We start with a nanobody docked against an IS3 family transposase from Bacillota, or possibly just one domain of it.

Here is the target: MEITRPNHVWGVDITYLRMGRGFMYLFTIIDWFSRKVIDYELSSTLEKGFVIDCLKRALRHGKPAIINSDQGSHFTNADYLGLLKEYGIQVSMDGKGRATDNSRTERFFRALKYECIYLNEFENPKELRKGIRRYVTFYNTDR

And here is the starting binder: DVQLVESGGGLVQPGGSLRLSCAASESIFRGYSMAWYRQGPGEQRELVAVIMDNGSPGYADSVKGRFTISRDNAKNMVYLLMSNLRPEDTAVYYCNREFKGPWGQGTQVTVSS

Predicted complex (target, then binder):
Amino acid sequence: MEITRPNHVWGVDITYLRMGRGFMYLFTIIDWFSRKVIDYELSSTLEKGFVIDCLKRALRHGKPAIINSDQGSHFTNADYLGLLKEYGIQVSMDGKGRATDNSRTERFFRALKYECIYLNEFENPKELRKGIRRYVTFYNTDR
Amino acid sequence: DVQLVESGGGLVQPGGSLRLSCAASESIFRGYSMAWYRQGPGEQRELVAVIMDNGSPGYADSVKGRFTISRDNAKNMVYLLMSNLRPEDTAVYYCNREFKGPWGQGTQVTVSS
């Protein structure tokens, strides 16, 4: 599939981020054309609500033709799929044998980890959230 | 087509040890963080331990100090050494990268006297 414009395809994914104690989950939405982070959210749990809330927030400002994800439980549940259907967004999922379909999101996660997370000692969710905010601003403007 | 195979589970007494193994395809494994998850009866799947592609580990509080995650990048293998096992550790254990699906069959760990 050829990506030809902003808001053609958004890629979504979840990763984990370490802290001095424990870890948090990061959900991220990336525009595949511009490679910019549209929005993100941190959570201490894998409850489906933080994904849905982040998507609703992002959709107030723009709508893609397609959202691509993997086949994880957050991206196959009825609330997620129902939200996308309500907005008329086509659902695309990484298939078997397409290990790199969502590579733009994975590239961002790697950059975030090596350029921010691994270089700092964030002790708590508040510090981690501030660090990520600064990094995403840098990533979207200067990178 | 299964790209992940978990093994090493079994029945063990409280206080015992087990070593779980995960064989992954290169496309799932190389360059990615890998993790072990578990799912007890009637529960949601939870993250137990994670190992970054650079070898840095992380652990859920409930297993810290008892479990050790490791990886062998040459063999595309991830391991979970479980020590001082408790009945609460009874679950099906799965490996995957960063919450990806589809999941393998998992390996059952049962801690019972």
């Amino acid at each position: 599939m050829e990506i030809t414009r902003p808001n053609h395809v958004w890629g979504v994914d979840i990763t984990y981020l370490r802290m001095g104690r424990g870890f948090m989950y990061l959900f991220t939405i990336i525009d595949w054309f511009s490679r910019k982070v549209i929005d993100y959210e941190l959570s201490s749990t894998l409850e489906k609500g933080f994904v849905i809330d982040c998507l609703k927030r992002a959709l107030r400002h723009g709508k893609p033709a397609i959202i691509n994800s993997d086949q994880g439980s957050h991206f196959t549940n009825a609330d997620y799929l129902g939200l996308l259907k309500e907005y008329g967004i086509q659902v695309s999922m990484d298939g078997k044998g397409r290990a790199t379909d969502n590579s733009r999101t994975e590239r961002f996660f790697r950059a975030l980890k090596y350029e921010c997370i691994y270089l700092n000692e964030f002790e708590n969710p508040k510090e981690l959230r501030k660090g990520i905010r600064r990094y995403v601003t840098f990533y979207n403007t200067d990178r | 087509d299964v790209q992940l195979v978990e093994s090493g589970g079994g029945l063990v007494q409280p206080g015992g040890s087990l070593r779980l193994s995960c064989a992954a395809s290169e496309s799932i494994f190389r360059g990615y963080s890998m993790a072990w998850y578990r799912q007890g009866p009637g529960e949601q799947r939870e993250l137990v331990a994670v190992i970054m592609d650079n070898g840095s580990p992380g652990y859920a509080d409930s297993v810290k100090g008892r479990f050790t995650i490791s990886r062998d990048n040459a063999k595309n293998m991830v391991y979970l050494l479980m020590s001082n096992l408790r009945p609460e550790d009874t679950a099906v254990y799965y490996c995957n990268r960063e919450f990806k699906g589809p999941w393998g069959q998992g390996t059952q760990v049962t801690v019972s006297s």

Every structure and shift in binding here comes from computation, not experiment. Residues are numbered sequentially along each chain, without an antibody scheme.

The binder's CDR3 lays F99 against the target's I14, T15, Y16, Y25 and L46, a largely hydrophobic patch, while its neighbors E98 and K100 form salt bridges. The binder's framework residue L47 covers the target's F23 and Y25, and CDR1 and CDR2 reach helical target residues, including E106, Y114 and Y118. Each mutant builds on the best design so far, which we call the current lead.

## Mutant 1: K100Y

The binder's K100 forms salt bridges with the target's D13, D70 and E106, and we swap it for tyrosine. This is expected to reduce affinity, so we keep the starting design. The mutant cannot be placed reliably, but this arrangement of the interface may depend on those charge pairs.

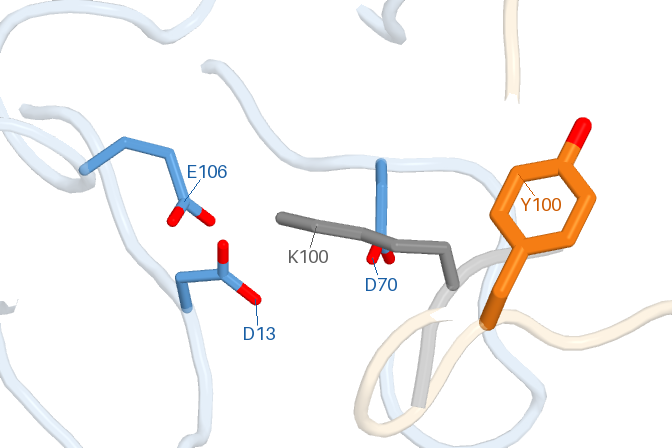
K100Y beside the target's D13, D70 and E106, with the old side chain gray, the new one orange and target residues blue. Throughout, dashed lines are the polar contacts of just the one model drawn; only those that persist from model to model count as bonds in the text.

## Mutant 2: E98D

Next we shorten the binder's E98, which hydrogen bonds to the target's T15, rests against T15 and Y16, and pairs with K113. Affinity is expected to fall, and glutamate stays. No dependable structure emerges; perhaps aspartate has the charge but lacks the reach in this setting.

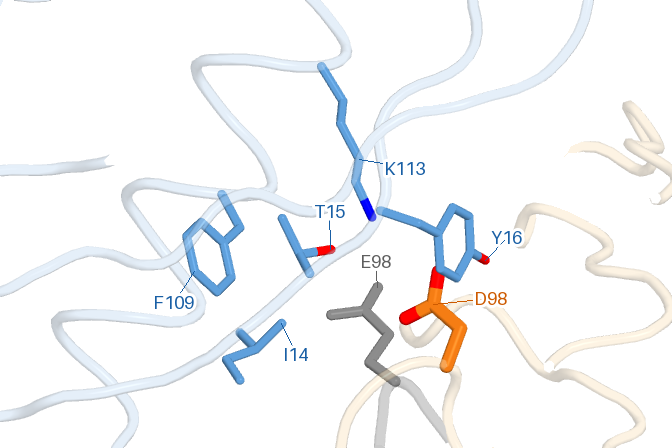
E98D, laid onto the earlier design's pose, near the target's T15, Y16 and K113.

## Mutant 3: E98I/G101D

Now the same glutamate, partner to the target's T15 and K113, becomes isoleucine. The binder's G101, which grazes the target's Q71 and G72, becomes aspartate. Together they are expected to reduce affinity, and neither is kept. The binding geometry is uncertain. Losing polar contacts could hurt, as could adding an acid near the target's D70.

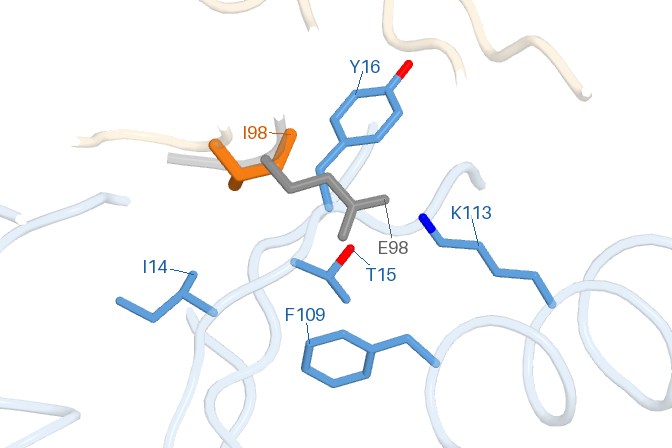
E98I among the target's T15, Y16, F109 and K113.

## Mutant 4: S33D/G101W

The binder's S33, resting on the target's Y16, becomes aspartate, and its G101, skimming the target's Q71 and G72, becomes tryptophan. This pair is expected to enhance affinity, and the mutant becomes the current lead.

D33 hydrogen bonds to the target's Y118. W101 lies against the target's D70, Q71, G72 and K96, with a backbone hydrogen bond to D70. The whole binder shifts: its L47 gains a backbone hydrogen bond to the target's Y25, while its D53 lets go of the target's Y114. The large ring plausibly covers surface that glycine left bare, though we cannot divide the credit.

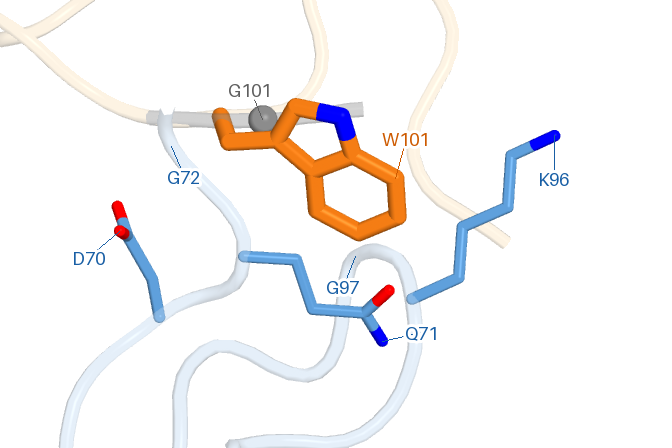
G101W with the target's D70, Q71, G72 and K96.

## Mutant 5: D33S/W101Y

We return the binder's D33, bonded to the target's Y118, to serine, and put tyrosine in place of its W101, which covers the target's D70 to G72 loop and K96. The expected result is reduced affinity, so D33 and W101 remain. Without a trustworthy structure, we can only suspect the lost hydrogen bond, the smaller ring, or both.

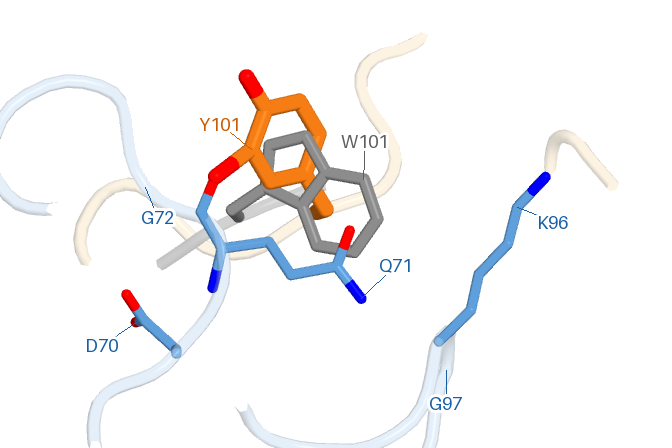
W101Y beside the target's D70, Q71, G72 and K96.

## Mutant 6: G58S/E98D

The binder's G58, which only brushes the target's R18 and F23, becomes serine. Its E98, still bonded to the target's T15 and K113, becomes aspartate. Affinity is expected to rise, and both changes enter the current lead.

S58 now leans on the target's F23, while D98 keeps both polar interactions and nestles against T15. Recall that E98D alone is unfavorable in the starting design. The shifted binder may suit a shorter acid, or serine may outweigh its cost.

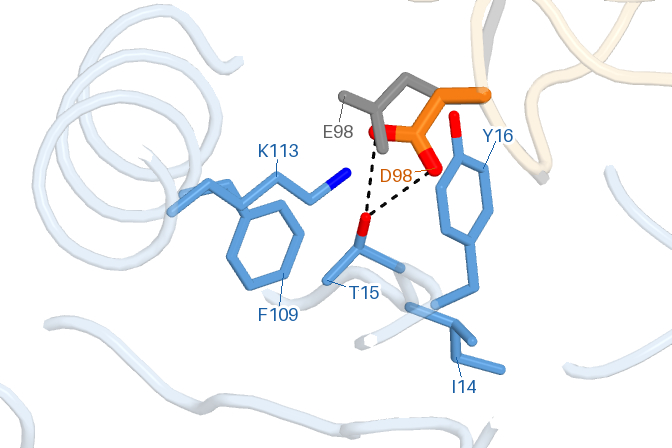
E98D with the target's T15, Y16 and K113.

## Mutant 7: K100Q

In the current lead, K100 pairs with the target's D13 and E106. Glutamine here is expected to reduce affinity, and we leave it behind. Q100 hardly reaches E106. The binder's F99 also loses the target's H74, and its W101 loses the backbone bond to the target's D70. Glutamine seems to give up the charge with nothing in return.

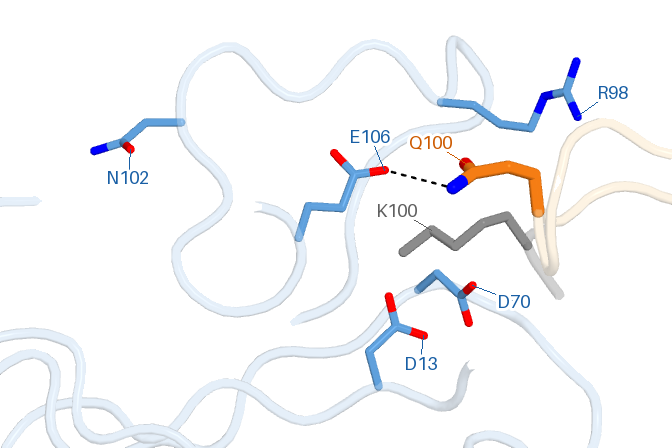
K100Q near the target's D13, D70 and E106.

## Mutant 8: W101K

What about lysine for the binder's W101, which spans the target's D70, Q71, G72 and K96? This is expected to reduce affinity sharply, so tryptophan stays. K101 retains only a glancing contact with D70. A positive charge might seem suited to that acid, but the site appears to want a broad, flat ring.

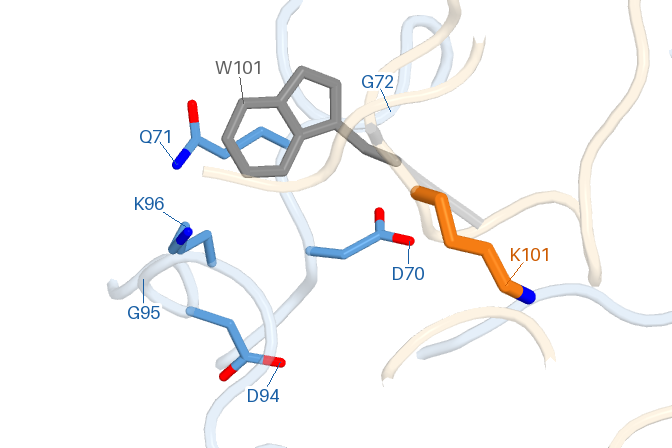
W101K with the target's D70, Q71, G72 and K96.

## Mutant 9: S56I/F99W

The binder's S56, just within reach of the target's R18, becomes isoleucine. Its F99, now against the target's I14, L46 and H74, becomes tryptophan. Reduced affinity is expected, and the current lead stands. Both new residues have the same partners as the old ones, so the contacts do not explain the loss.

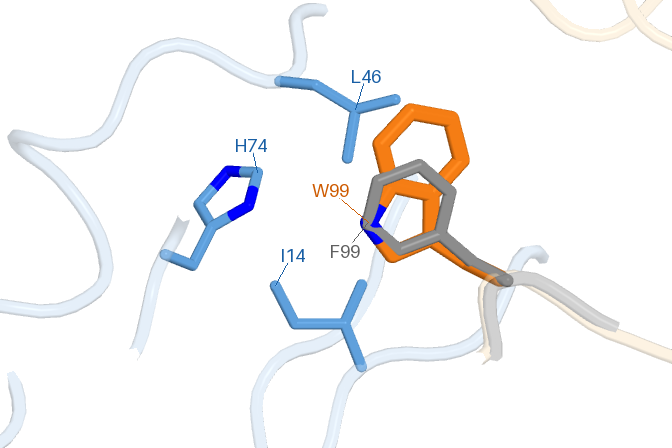
F99W among the target's I14, L46 and H74.

## Mutant 10: D33Y

At this point the binder's D33 hydrogen bonds to the target's Y114 and Y118. Making it a tyrosine is expected to reduce affinity greatly, and we keep aspartate. The mutant's placement is unresolved. A compact carboxylate probably accepts bonds from those hydroxyls in a way a bulky ring cannot match.

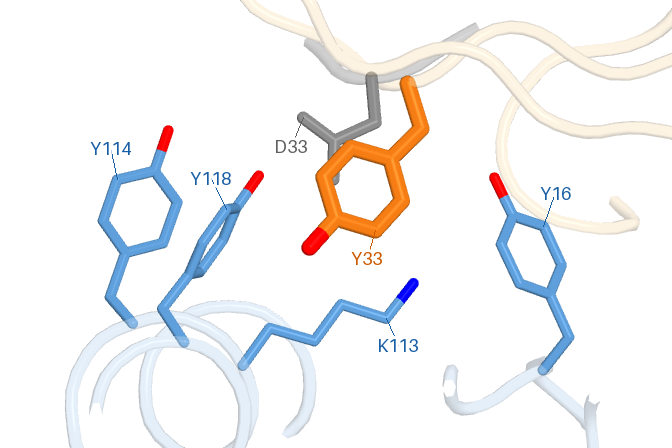
D33Y near the target's Y16, Y114 and Y118.

## Mutant 11: Y32E

Next door, the binder's Y32 makes only faint contact with the target's R110, and we try glutamate. Affinity is expected to stay about the same, and the change is not adopted. E32 finds no lasting partner, and the binder's R97 loses a salt bridge to the target's E106. Position 32 seems to contribute little here.

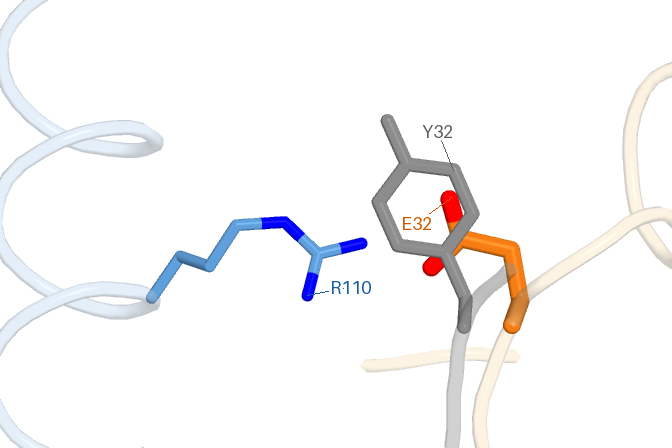
Y32E beside the target's R110.

## Mutant 12: K100Y

We revisit tyrosine at the binder's K100, currently salt-bridged to the target's D13 and E106. The change is expected to enhance affinity greatly, and it joins the current lead.

Y100 itself has no steady contact with the target. Instead, the binder's F99 leaves the target's H74 and adds T15, Y16 and Y25 to its partners. The binder's R97 loses its salt bridge to the target's E106, and W101 its backbone bond to the target's D70. Tyrosine may help CDR3 settle with F99 better seated. Removing the charge seems insufficient, given the glutamine result, and the benefit evidently depends on earlier changes, since the same swap sets the starting design back.

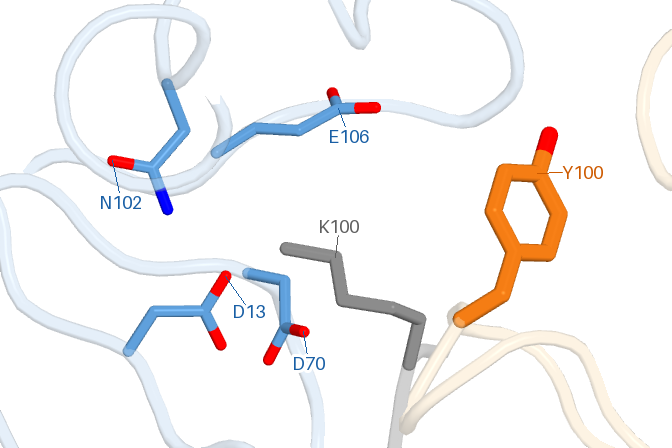
K100Y with the target's D13, D70, N102 and E106.

## Mutant 13: D33M

Methionine now replaces the binder's D33, which hydrogen bonds to the target's Y118. A large reduction in affinity is expected, so aspartate remains. We have no reliable structure to inspect, but as with tyrosine, a bigger, uncharged side chain likely makes a poor substitute for a short acceptor.

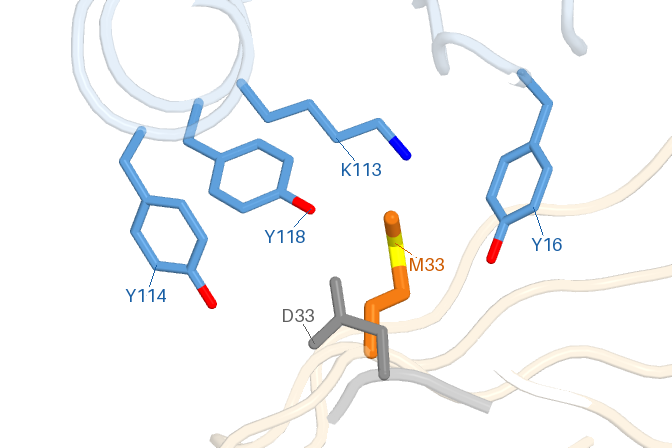
D33M near the target's K113, Y114 and Y118.

## Mutant 14: S58R/R97T

The binder's S58, lying against the target's F23, becomes arginine, while its R97, scarcely touching the target's E106, becomes threonine. These changes are expected to reduce affinity substantially, and both are dropped. How this mutant sits is unclear. Arginine may crowd F23, or threonine may disturb the base of CDR3.

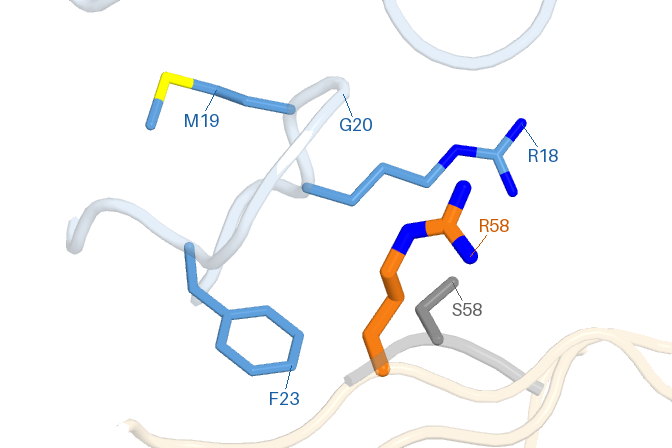
S58R beside the target's R18, G20 and F23.

## Mutant 15: F99N/W101Y

Asparagine replaces the binder's F99, which contacts the target's I14, T15, Y16, Y25 and L46. Tyrosine replaces its W101, which covers the target's D70 to G72 loop and K96 and hydrogen bonds to the backbone of Q71. Affinity is expected to drop steeply, and we keep neither.

N99 holds on to I14 alone. Y101 touches the same residues as tryptophan but lacks the hydrogen bond. Uncovering the hydrophobic patch is a likely cost, although either change could contribute.

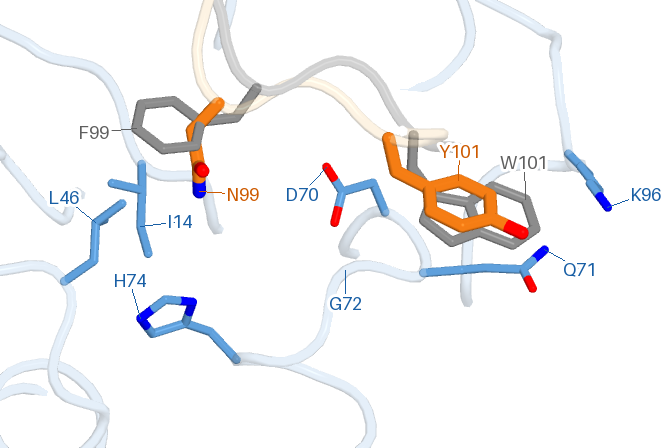
F99N/W101Y with the target's I14, L46, D70, Q71 and K96.

## Mutant 16: V50I/D98N

The binder's V50, set against the target's Y16 and F23, becomes isoleucine. Its D98, which touches and hydrogen bonds to the target's T15, becomes asparagine. The pair is expected to reduce affinity markedly, leaving the current lead in place. No convincing complex emerges. The extra methyl group may not fit, or an amide may serve less well than an acid near the target's T15 and K113.

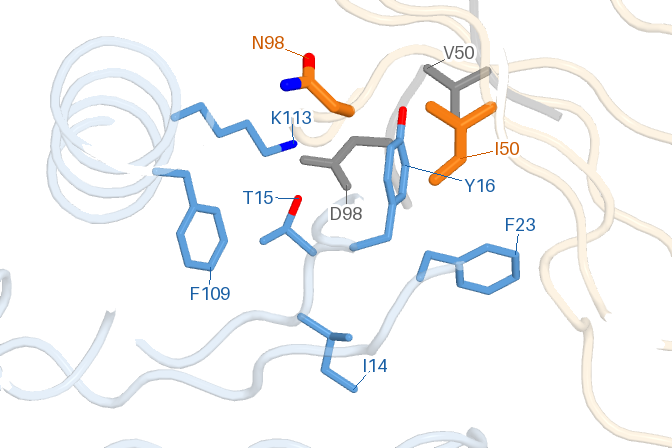
V50I/D98N among the target's T15, Y16, F23 and K113.

## What this target wants

The best design is mutant 12, carrying S33D/G58S/E98D/K100Y/G101W. Together these changes are expected to enhance affinity greatly over the start, and the interface is modelled with confidence.

Here is its sequence: DVQLVESGGGLVQPGGSLRLSCAASESIFRGYDMAWYRQGPGEQRELVAVIMDNGSPSYADSVKGRFTISRDNAKNMVYLLMSNLRPEDTAVYYCNRDFYWPWGQGTQVTVSS

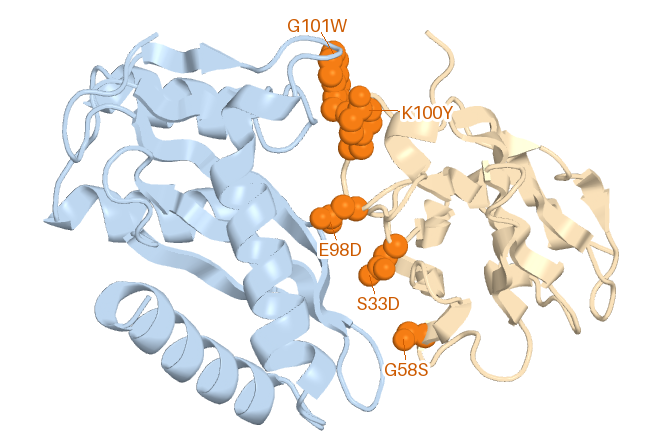
The whole final complex, with the target pale blue, the binder pale orange and side chains that differ from the start as orange spheres.

The predictions favor aromatic anchors in the binder's CDR3: phenylalanine at 99 for the target's I14, Y16, Y25 and L46, and tryptophan at 101 for the target's D70 to G72 loop and K96. They favor short acids at binder positions 33 and 98, hydrogen bonding to the target's Y118 and T15, respectively. Around these, the binder's L47, V50 and small S58 meet the aromatic surface of the target's Y16, F23 and Y25, and its D61 pairs with the target's R21. Tyrosine at binder position 100 is favored with the other changes in place, apparently for how it shapes the loop.

The predictions argue against large uncharged residues at binder position 33, glutamine at 100 and lysine at 101. They also disfavor replacing the binder's F99, neutralizing its 98 or putting arginine at its 58, though that evidence comes from paired changes. Above all, they favor well-seated rings backed by short polar contacts, even at the price of some salt bridges.